Reshaping a nanobody against a DMP19 domain protein

The surface this nanobody covers is mostly helical, with hydrophobic side chains lying beside several acidic ones. It belongs to a DNA mimic protein DMP19 C-terminal domain-containing protein from Pseudomonadota, and the sequence shown may be just one domain of that protein.

Target sequence: MKGAGWTLDALSDEDQQLVALWRMEADINNGGFMQFQCNWGDPTCQLALRALQAMGAMQTHAILAGMRGLLDRLEDDPAIEELADLYDALSEDEQQALEAFEDAYFERPEDLARLGLLHFGAERL

Starting nanobody: QVQLVESGGGLVQAGGSLRLSCTASGRTSGITEMAWFRQAPGKERDRVSAIWLVVGATWYHDSVKGRFTISRDNAKNTVYLQMNSLKPEDTAVYYCAARDGGNIGSYGSYDYWGQGTQVTVSS

This is the structural model for those sequences.
């Protein structure tokens, strides 16, 4: 099941962006940014960032980019193998920053459904 | 496309204070983090403090916790480093750096750097 979601290459670029946005919303709402990143990795995060920029959702874009940026220090850490390892590898300051970013995400600074319909829905007609 | 300009460095006696400023200009809307680094002669460049601009969260290296404070002025695209209780070992060139959140593939690096400002703490 998980392997099927890794092969987005058959989809158009716009459909890949829509899938990435759906994955972002589903996983961040369910288990936060760490769930999203652990399930789908940087390829999906990069697609989500591109989609948010294309839709003009620049506050949500900055929040997602900021959350991903917290992981930059951990990039080559061989001790990180699972979700629990990743969160526990953050310093206390970094954990507090992640919580603040997630709080900002859940305040819904943009209406992503509306922006998505305006940007992607027009092209599907 | 982003320029960072530091100011506020100088000579100060041990125990004194300085405030550094870093002003960002150009296409700043993608900047998600700003940081201060320092480099003493013959040493590697080390991160001293950082601020995540969207949420205002901050980070400090253990050697400066309780003495240095990073802050921002949203209206001026400016980040400050208030340095109190300065010690001779704080002597270094201090650099401002910024990370563009859209550059995920540049892990562990900062996209923009200032020219640096000298801080000298005399005993």
């Amino acid at each position: 099941m998980k392997g099927a979601g890794w092969t987005l290459d058959a989809l158009s670029d716009e459909d890949q962006q829509l899938v990435a946005l759906w994955r972002m919303e589903a996983d961040i709402n369910n288990g936060g940014f760490m769930q999203f990143q652990c399930n789908w990795g940087d390829p999906t995060c990069q697609l989500a960032l591109r989609a948010l920029q294309a839709m003009g959702a620049m506050q949500t874009h900055a929040i997602l980019a900021g959350m991903r940026g917290l992981l930059d220090r951990l990039e080559d850490d061989p001790a990180i193998e699972e979700l629990a390892d990743l969160y526990d590898a953050l310093s206390e300051d970094e954990q507090q920053a992640l919580e603040a970013f997630e709080d900002a995400y859940f305040e819904r600074p943009e209406d992503l459904a509306r922006l998505g319909l305006l940007h992607f829905g027009a092209e599907r007609l | 496309q982003v320029q960072l300009v530091e100011s506020g460095g100088g000579l100060v006696q041990a125990g004194g204070s300085l405030r550094l400023s870093c002003t960002a200009s150009g296409r700043t809307s993608g900047i998600t983090e700003m940081a201060w680094f320092r480099q003493a002669p013959g040493k590697e460049r080390d991160r001293v403090s950082a601020i995540w601009l969207v949420v205002g969260a901050t980070w400090y290296h253990d050697s400066v916790k309780g003495r240095f404070t990073i802050s921002r002025d949203n209206a001026k695209n400016t980040v400050y480093l208030q340095m109190n209780s300065l010690k001779p070992e704080d002597t270094a060139v201090y650099y401002c750096a910024a990370r563009d959140g859209g550059n995920i593939g540049s892990y562990g690096s900062y996209d923009y750097w200032g020219q640096g400002t000298q801080v000298t703490v005399s005993s």

Nothing here rests on measured binding; every structure and effect is predicted. Numbering runs sequentially along each chain and follows no antibody scheme.

At the start, the binder's CDR2 loop sets W52, V54, V55 and A57 on a hydrophobic patch formed by target A62, L70, A97, A100 and F101, while binder W59 rests against target D93. In the CDR3 loop, binder R99, I104 and Y107 meet the area around target Q46, R68 and D72. Each mutant is made from, and compared with, the parent sequence, meaning the best design so far.

1. When R99E and Y107G are introduced into the parent sequence, predicted binding is greatly weakened. In the parent, binder R99 forms a salt bridge with target D72, and binder Y107 hydrogen-bonds to target D42 and R68 while leaning on E75. The mutant cannot be placed reliably on the target. Glutamate would probably repel the aspartate, and glycine removes the whole tyrosine side chain, but this pair cannot separate those effects.

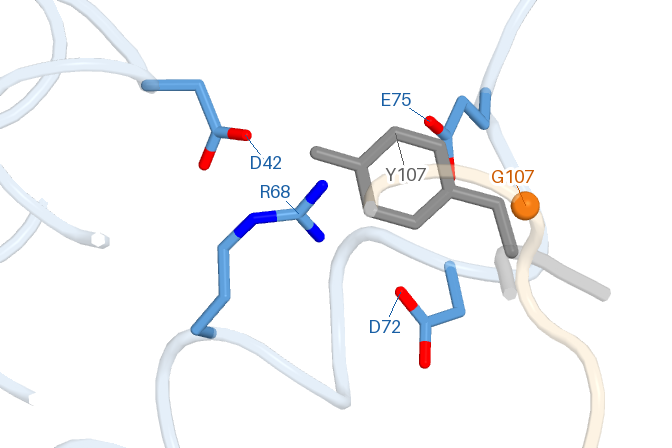
Binder Y107G near target D42, R68, D72 and E75, with the old side chain in gray, the new residue in orange and target residues in blue. Throughout, dashed lines are the polar contacts of just the one model drawn; the text goes by what most predictions agree on, which may be fewer bonds.

2. Swap in I104R and the nanobody ends up a weaker binder in the prediction. The isoleucine lies against target Q46, L49 and R68, and the mutant has no dependable bound structure. A positive charge may be unwelcome between the target's leucine and its own arginine.

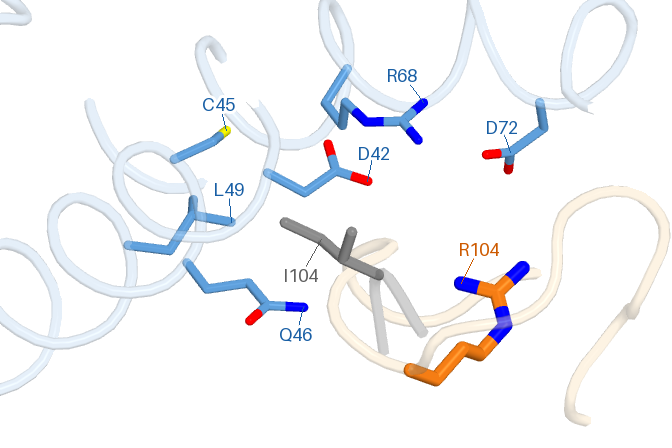
The I104R mutant laid onto the parent's pose, with target D42, C45, Q46, L49, R68 and D72.

3. Introduce W52L and what you get is a steep decline in predicted binding. The tryptophan spans target L70, A97 and F101, and with leucine the binding position becomes uncertain. Leucine is also hydrophobic, so the patch seems to need something more, perhaps the breadth of a flat ring.

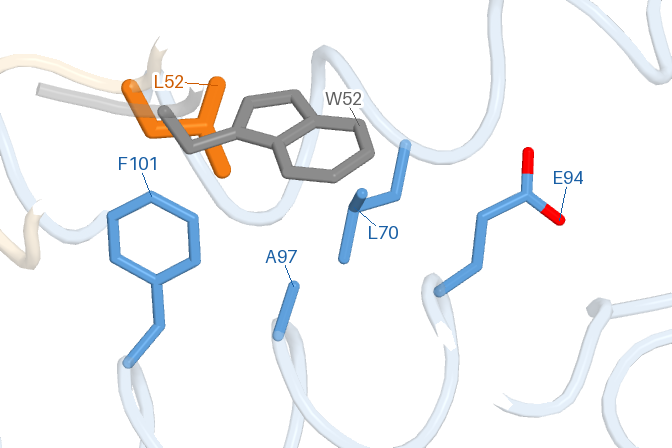
Binder W52L beside target L70, E94, A97 and F101.

4. The predicted consequence of V55S with R99L is severely weakened binding. The valine sits against target A100 and F101, and the arginine pairs with target D72. No trustworthy complex emerges, but either mutation could hurt: serine puts a polar group on a hydrophobic surface, and leucine cannot form a salt bridge.

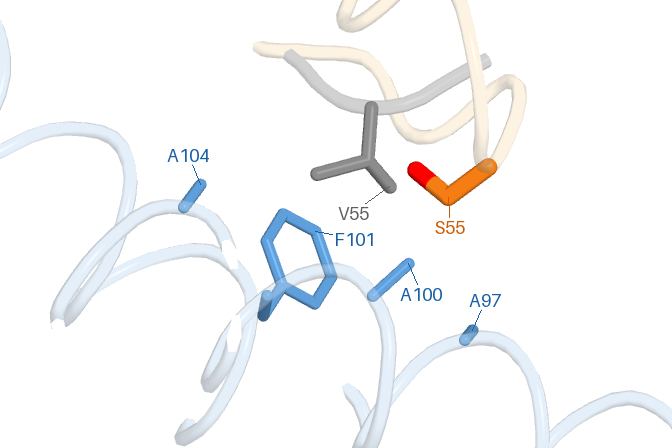
Binder V55S beside target A97, A100, F101 and A104.

5. V55F is expected to leave the nanobody binding much less tightly. Where valine fits against target A100 and F101, phenylalanine gives no reliable arrangement. It keeps the hydrophobic character but adds considerable bulk, which suggests that room is limited here.

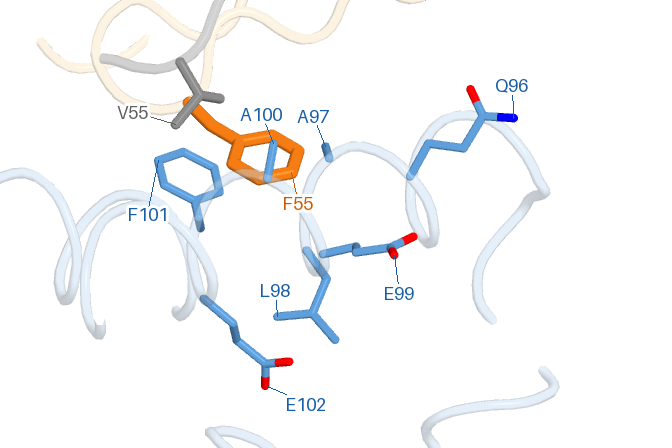
The V55F mutant laid onto the parent's pose, with target residues Q96 through E102.

6. The mutant carrying I104F and Y107V shows a gain in predicted affinity. Binder F104 lies on target L49 and R50, where isoleucine met Q46, L49 and R68. Binder V107 gives up the tyrosine's hydrogen bonds and only grazes target R68 and D72, so those bonds appear dispensable in this combination. The new ring may pack better, although neither mutation can be credited alone. Both are carried into the parent sequence.

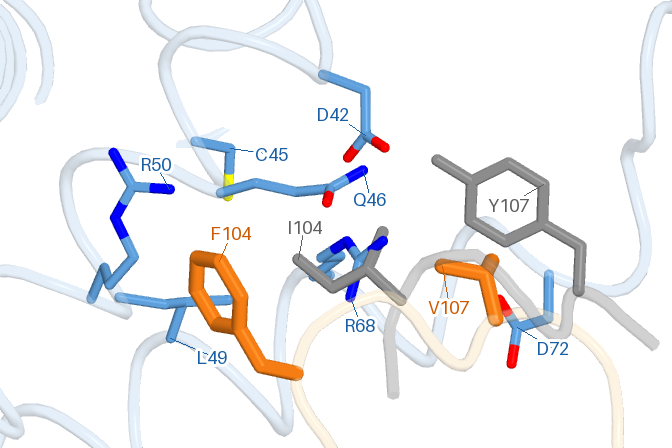
Binder I104F and Y107V among target D42, C45, Q46, L49, R50, R68 and D72.

7. When R99K is introduced into the parent sequence, modelled binding is left essentially unchanged. Lysine keeps the salt bridge that arginine makes with target D72, suggesting that a positive charge on a long side chain matters more than its exact shape. The parent retains R99.

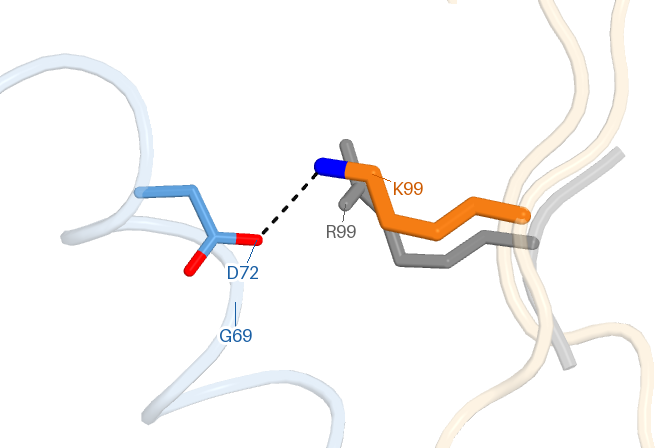
Binder R99K beside target G69 and D72.

8. Swap in W59H and the design ends up with weaker predicted binding. Tryptophan rests against target D93 and E94, whereas histidine makes a hydrogen bond to D93 in place of that packing. A surface hydrogen bond competes with water and may not repay the loss of a broad ring. The parent keeps W59.

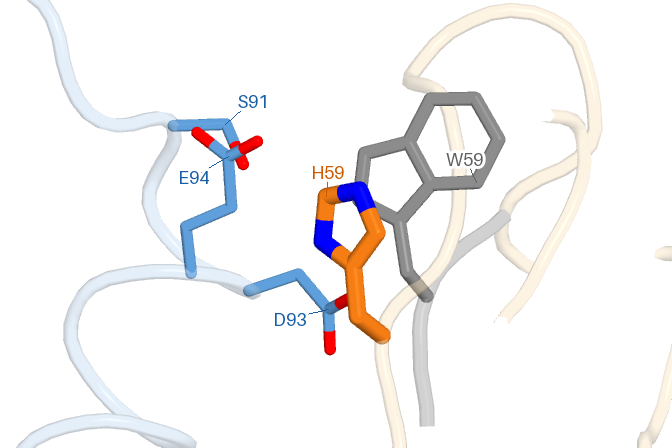
Binder W59H beside target S91, D93 and E94.

9. Introduce A57S with F104P and you get a decline in computed binding. Serine keeps the alanine's contact with target A97, but proline merely brushes target Q46, giving up the phenylalanine's packing on L49 and R50. A salt bridge between binder K65 and target D93 also disappears. Proline may bend the loop unfavorably, though the serine cannot be cleared of blame.

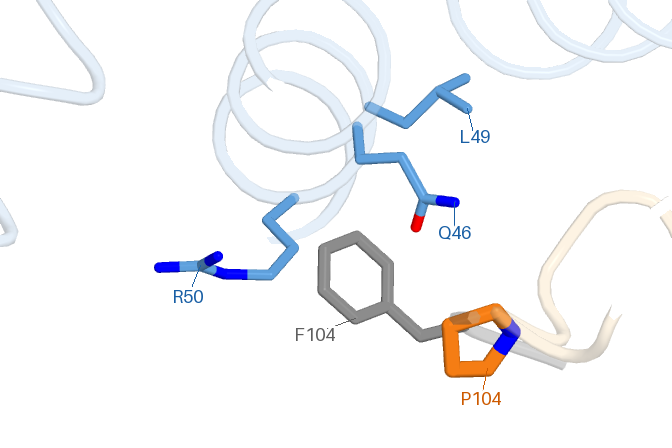
Binder F104P beside target Q46, L49 and R50.

10. The consequence of W52N is greatly weakened binding in the model. Tryptophan covers target L70, A97 and F101, while the asparagine mutant finds no convincing bound position. Small and polar, asparagine probably lacks both the area and the chemistry for this patch.

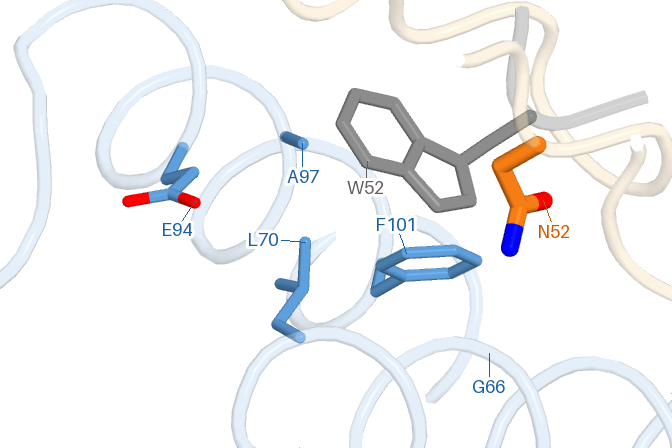
Binder W52N beside target G66, L70, E94, A97 and F101.

11. Together, G101Y and F104I are expected to leave the nanobody binding about as tightly as before. Binder G101 only skims target H61 and A65, while tyrosine settles against M58 and H61. The restored isoleucine meets target A65 and R68 in place of L49 and R50. A gain may offset a loss, or both mutations may be neutral. Neither is kept.

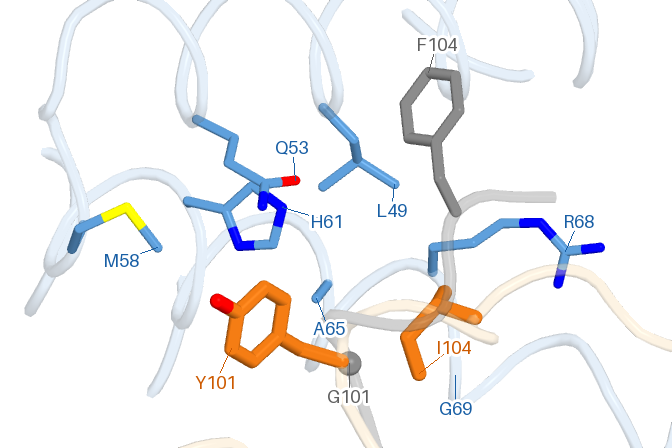
G101Y and F104I, with the parent laid onto the mutant's pose, among target L49, Q53, M58, H61, A65, R68 and G69.

12. Mutant R99N, modelled against the target, shows a large loss in affinity. The parent's arginine pairs with target D72, and the mutant yields no credible complex. Asparagine is polar but short and neutral, so the contrast with lysine points to a need for charge and reach.

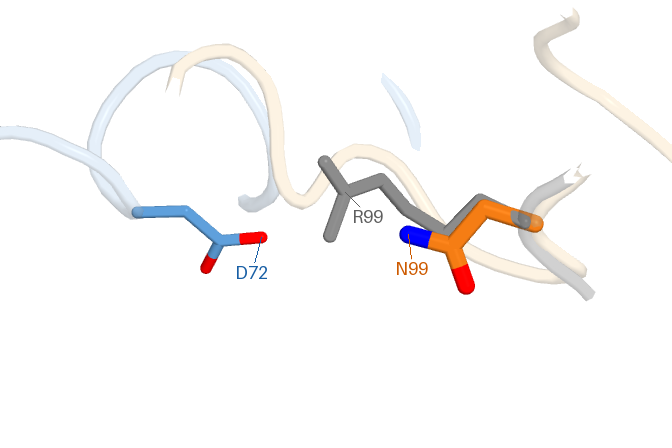
The R99N mutant laid onto the parent's pose, with target D72.

13. When G101I enters the parent sequence, predicted binding is sharply weakened. Glycine makes only glancing contact with target H61 and A65, and the mutant's placement is uncertain, so contacts do not explain the loss. Tyrosine is tolerated here alongside F104I, which argues against size alone. Isoleucine branches close to the backbone and may not suit the loop's shape.

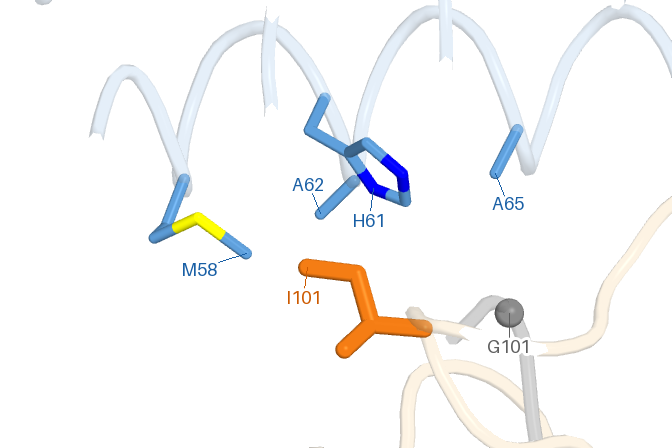
Binder G101I beside target M58, H61, A62 and A65.

14. Swap in F104P and V107S and the result is predicted to be a far weaker binder. The parent's phenylalanine lies on target L49 and R50, and its valine lightly touches target R68 and D72. The mutant has no reliable pose to compare. Proline at binder position 104 again accompanies a loss, but it is not tested alone, so its share remains uncertain.

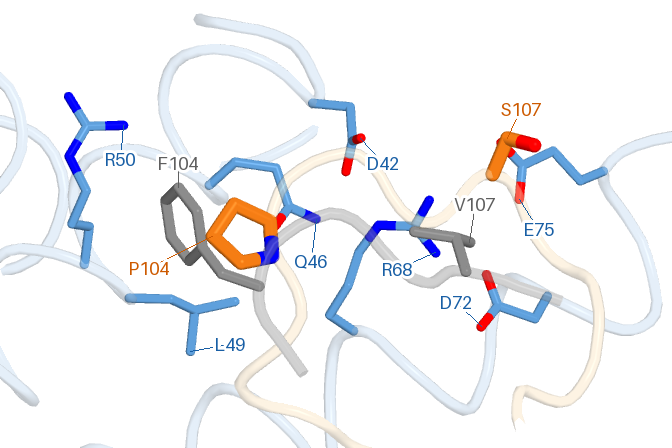
Binder F104P and V107S among target D42, Q46, L49, R50, R68, D72 and E75.

15. Introduce R99P and what you get is a large decline in expected binding, with no well-defined complex. Proline cannot replace the arginine's salt bridge to target D72. It may also strain the backbone, although the asparagine mutant suggests that losing the charged side chain is enough.

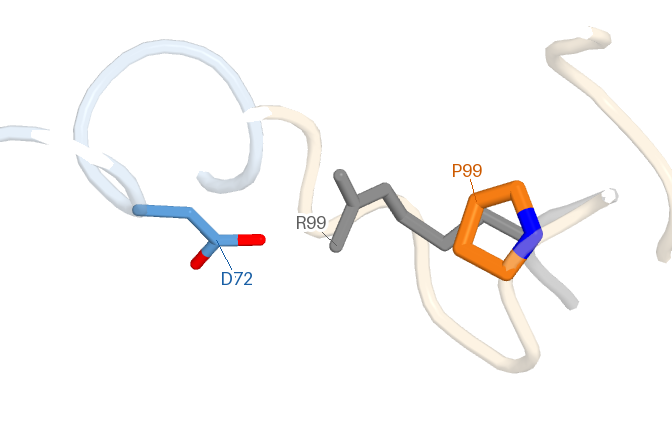
The R99P mutant laid onto the parent's pose, with target D72.

16. The predicted consequence of G102F is strengthened binding. Glycine scarcely reaches target Q53 and H61, whereas phenylalanine lies against both and against M58. Binder V54 also picks up a contact with target F101 that the parent lacks. Aromatic rings generally sit well against methionine and histidine, and this one probably covers underused surface. G102F joins the parent sequence.

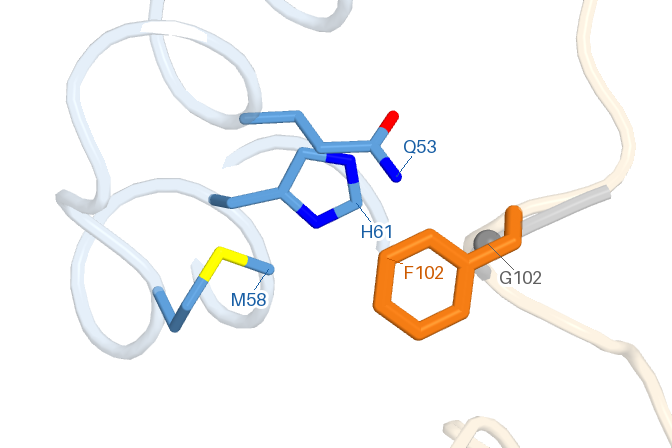
Binder G102F beside target Q53, M58 and H61.

17. W52Y is expected to leave the nanobody binding more tightly. Tyrosine meets target L70, A97 and F101 just as tryptophan does, so the direct contacts do not explain the gain. Elsewhere, binder V54 now reaches target I63, and binder R47 no longer lies close to the like-charged target R73. The smaller ring may let the nanobody settle more comfortably while still covering the patch. W52Y is carried forward.

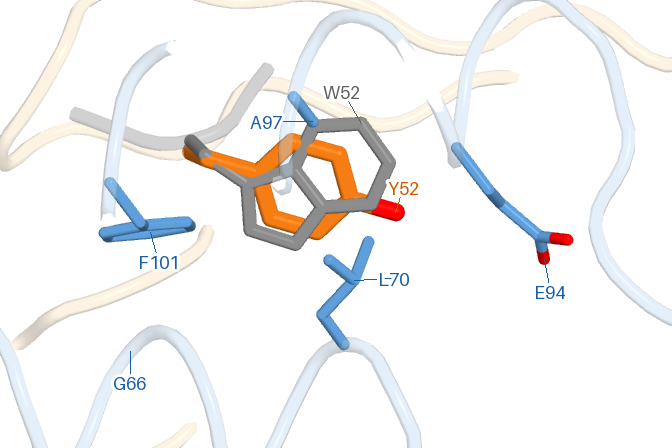
Binder W52Y beside target G66, L70, E94, A97 and F101.

18. Mutant Y52G shows a large loss in computed affinity. Glycine has no side chain to replace the ring against target L70, A97 and F101, and no dependable binding mode is found. As with leucine and asparagine, the likely cause is the missing aromatic surface.

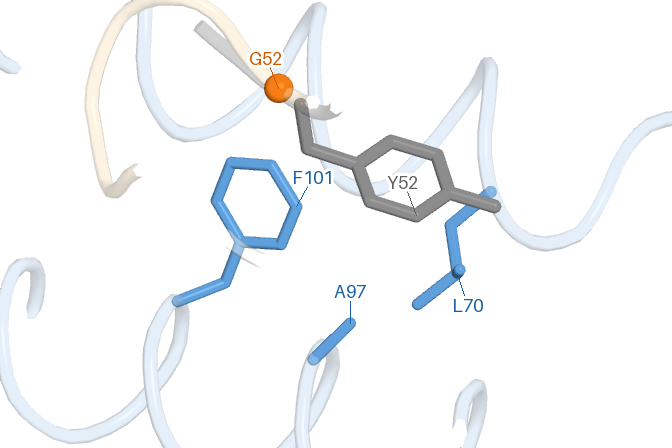
The Y52G mutant laid onto the parent's pose, with target L70, A97 and F101.

The best design overall is mutant 17, which carries W52Y, G102F, I104F and Y107V. It is predicted to bind far better than the starting nanobody, with moderate confidence in the modelled interface.

Final nanobody: QVQLVESGGGLVQAGGSLRLSCTASGRTSGITEMAWFRQAPGKERDRVSAIYLVVGATWYHDSVKGRFTISRDNAKNTVYLQMNSLKPEDTAVYYCAARDGFNFGSVGSYDYWGQGTQVTVSS

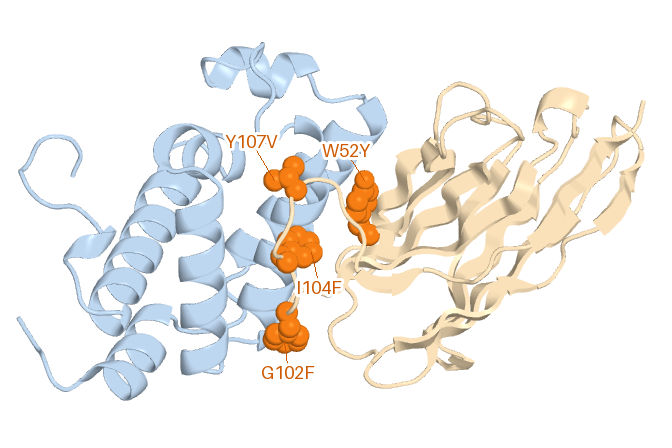
The whole final complex, with the target in pale blue, the binder in pale orange and the side chains changed by W52Y, G102F, I104F and Y107V as orange spheres.

The predictions favor a binder that combines aromatic packing with a well-placed positive charge. Binder position 52 needs a ring over target L70, A97 and F101, with tyrosine preferred to tryptophan. Binder position 99 needs arginine or lysine to pair with target D72. Phenylalanine at binder position 102 adds packing on target Q53, M58 and H61, and tryptophan is favored over histidine at binder position 59, against target D93 and E94. Binder F104 and V107 are favored as a pair, though their partners shift between models, and they finish against target R68 and E75 respectively.

Around these, binder V54, V55 and A57 supply compact hydrophobic contacts. In the final model, binder K65 forms a salt bridge with target D93, and the backbones of binder Y60 and G108 hydrogen-bond to target D93 and D72 respectively.

On the binder, the predictions argue against a nonaromatic residue at 52, a neutral or acidic one at 99, a bulky ring at 55, isoleucine at 101 and arginine at 104. Proline at 104 also looks unfavorable, though that evidence comes only from double mutants.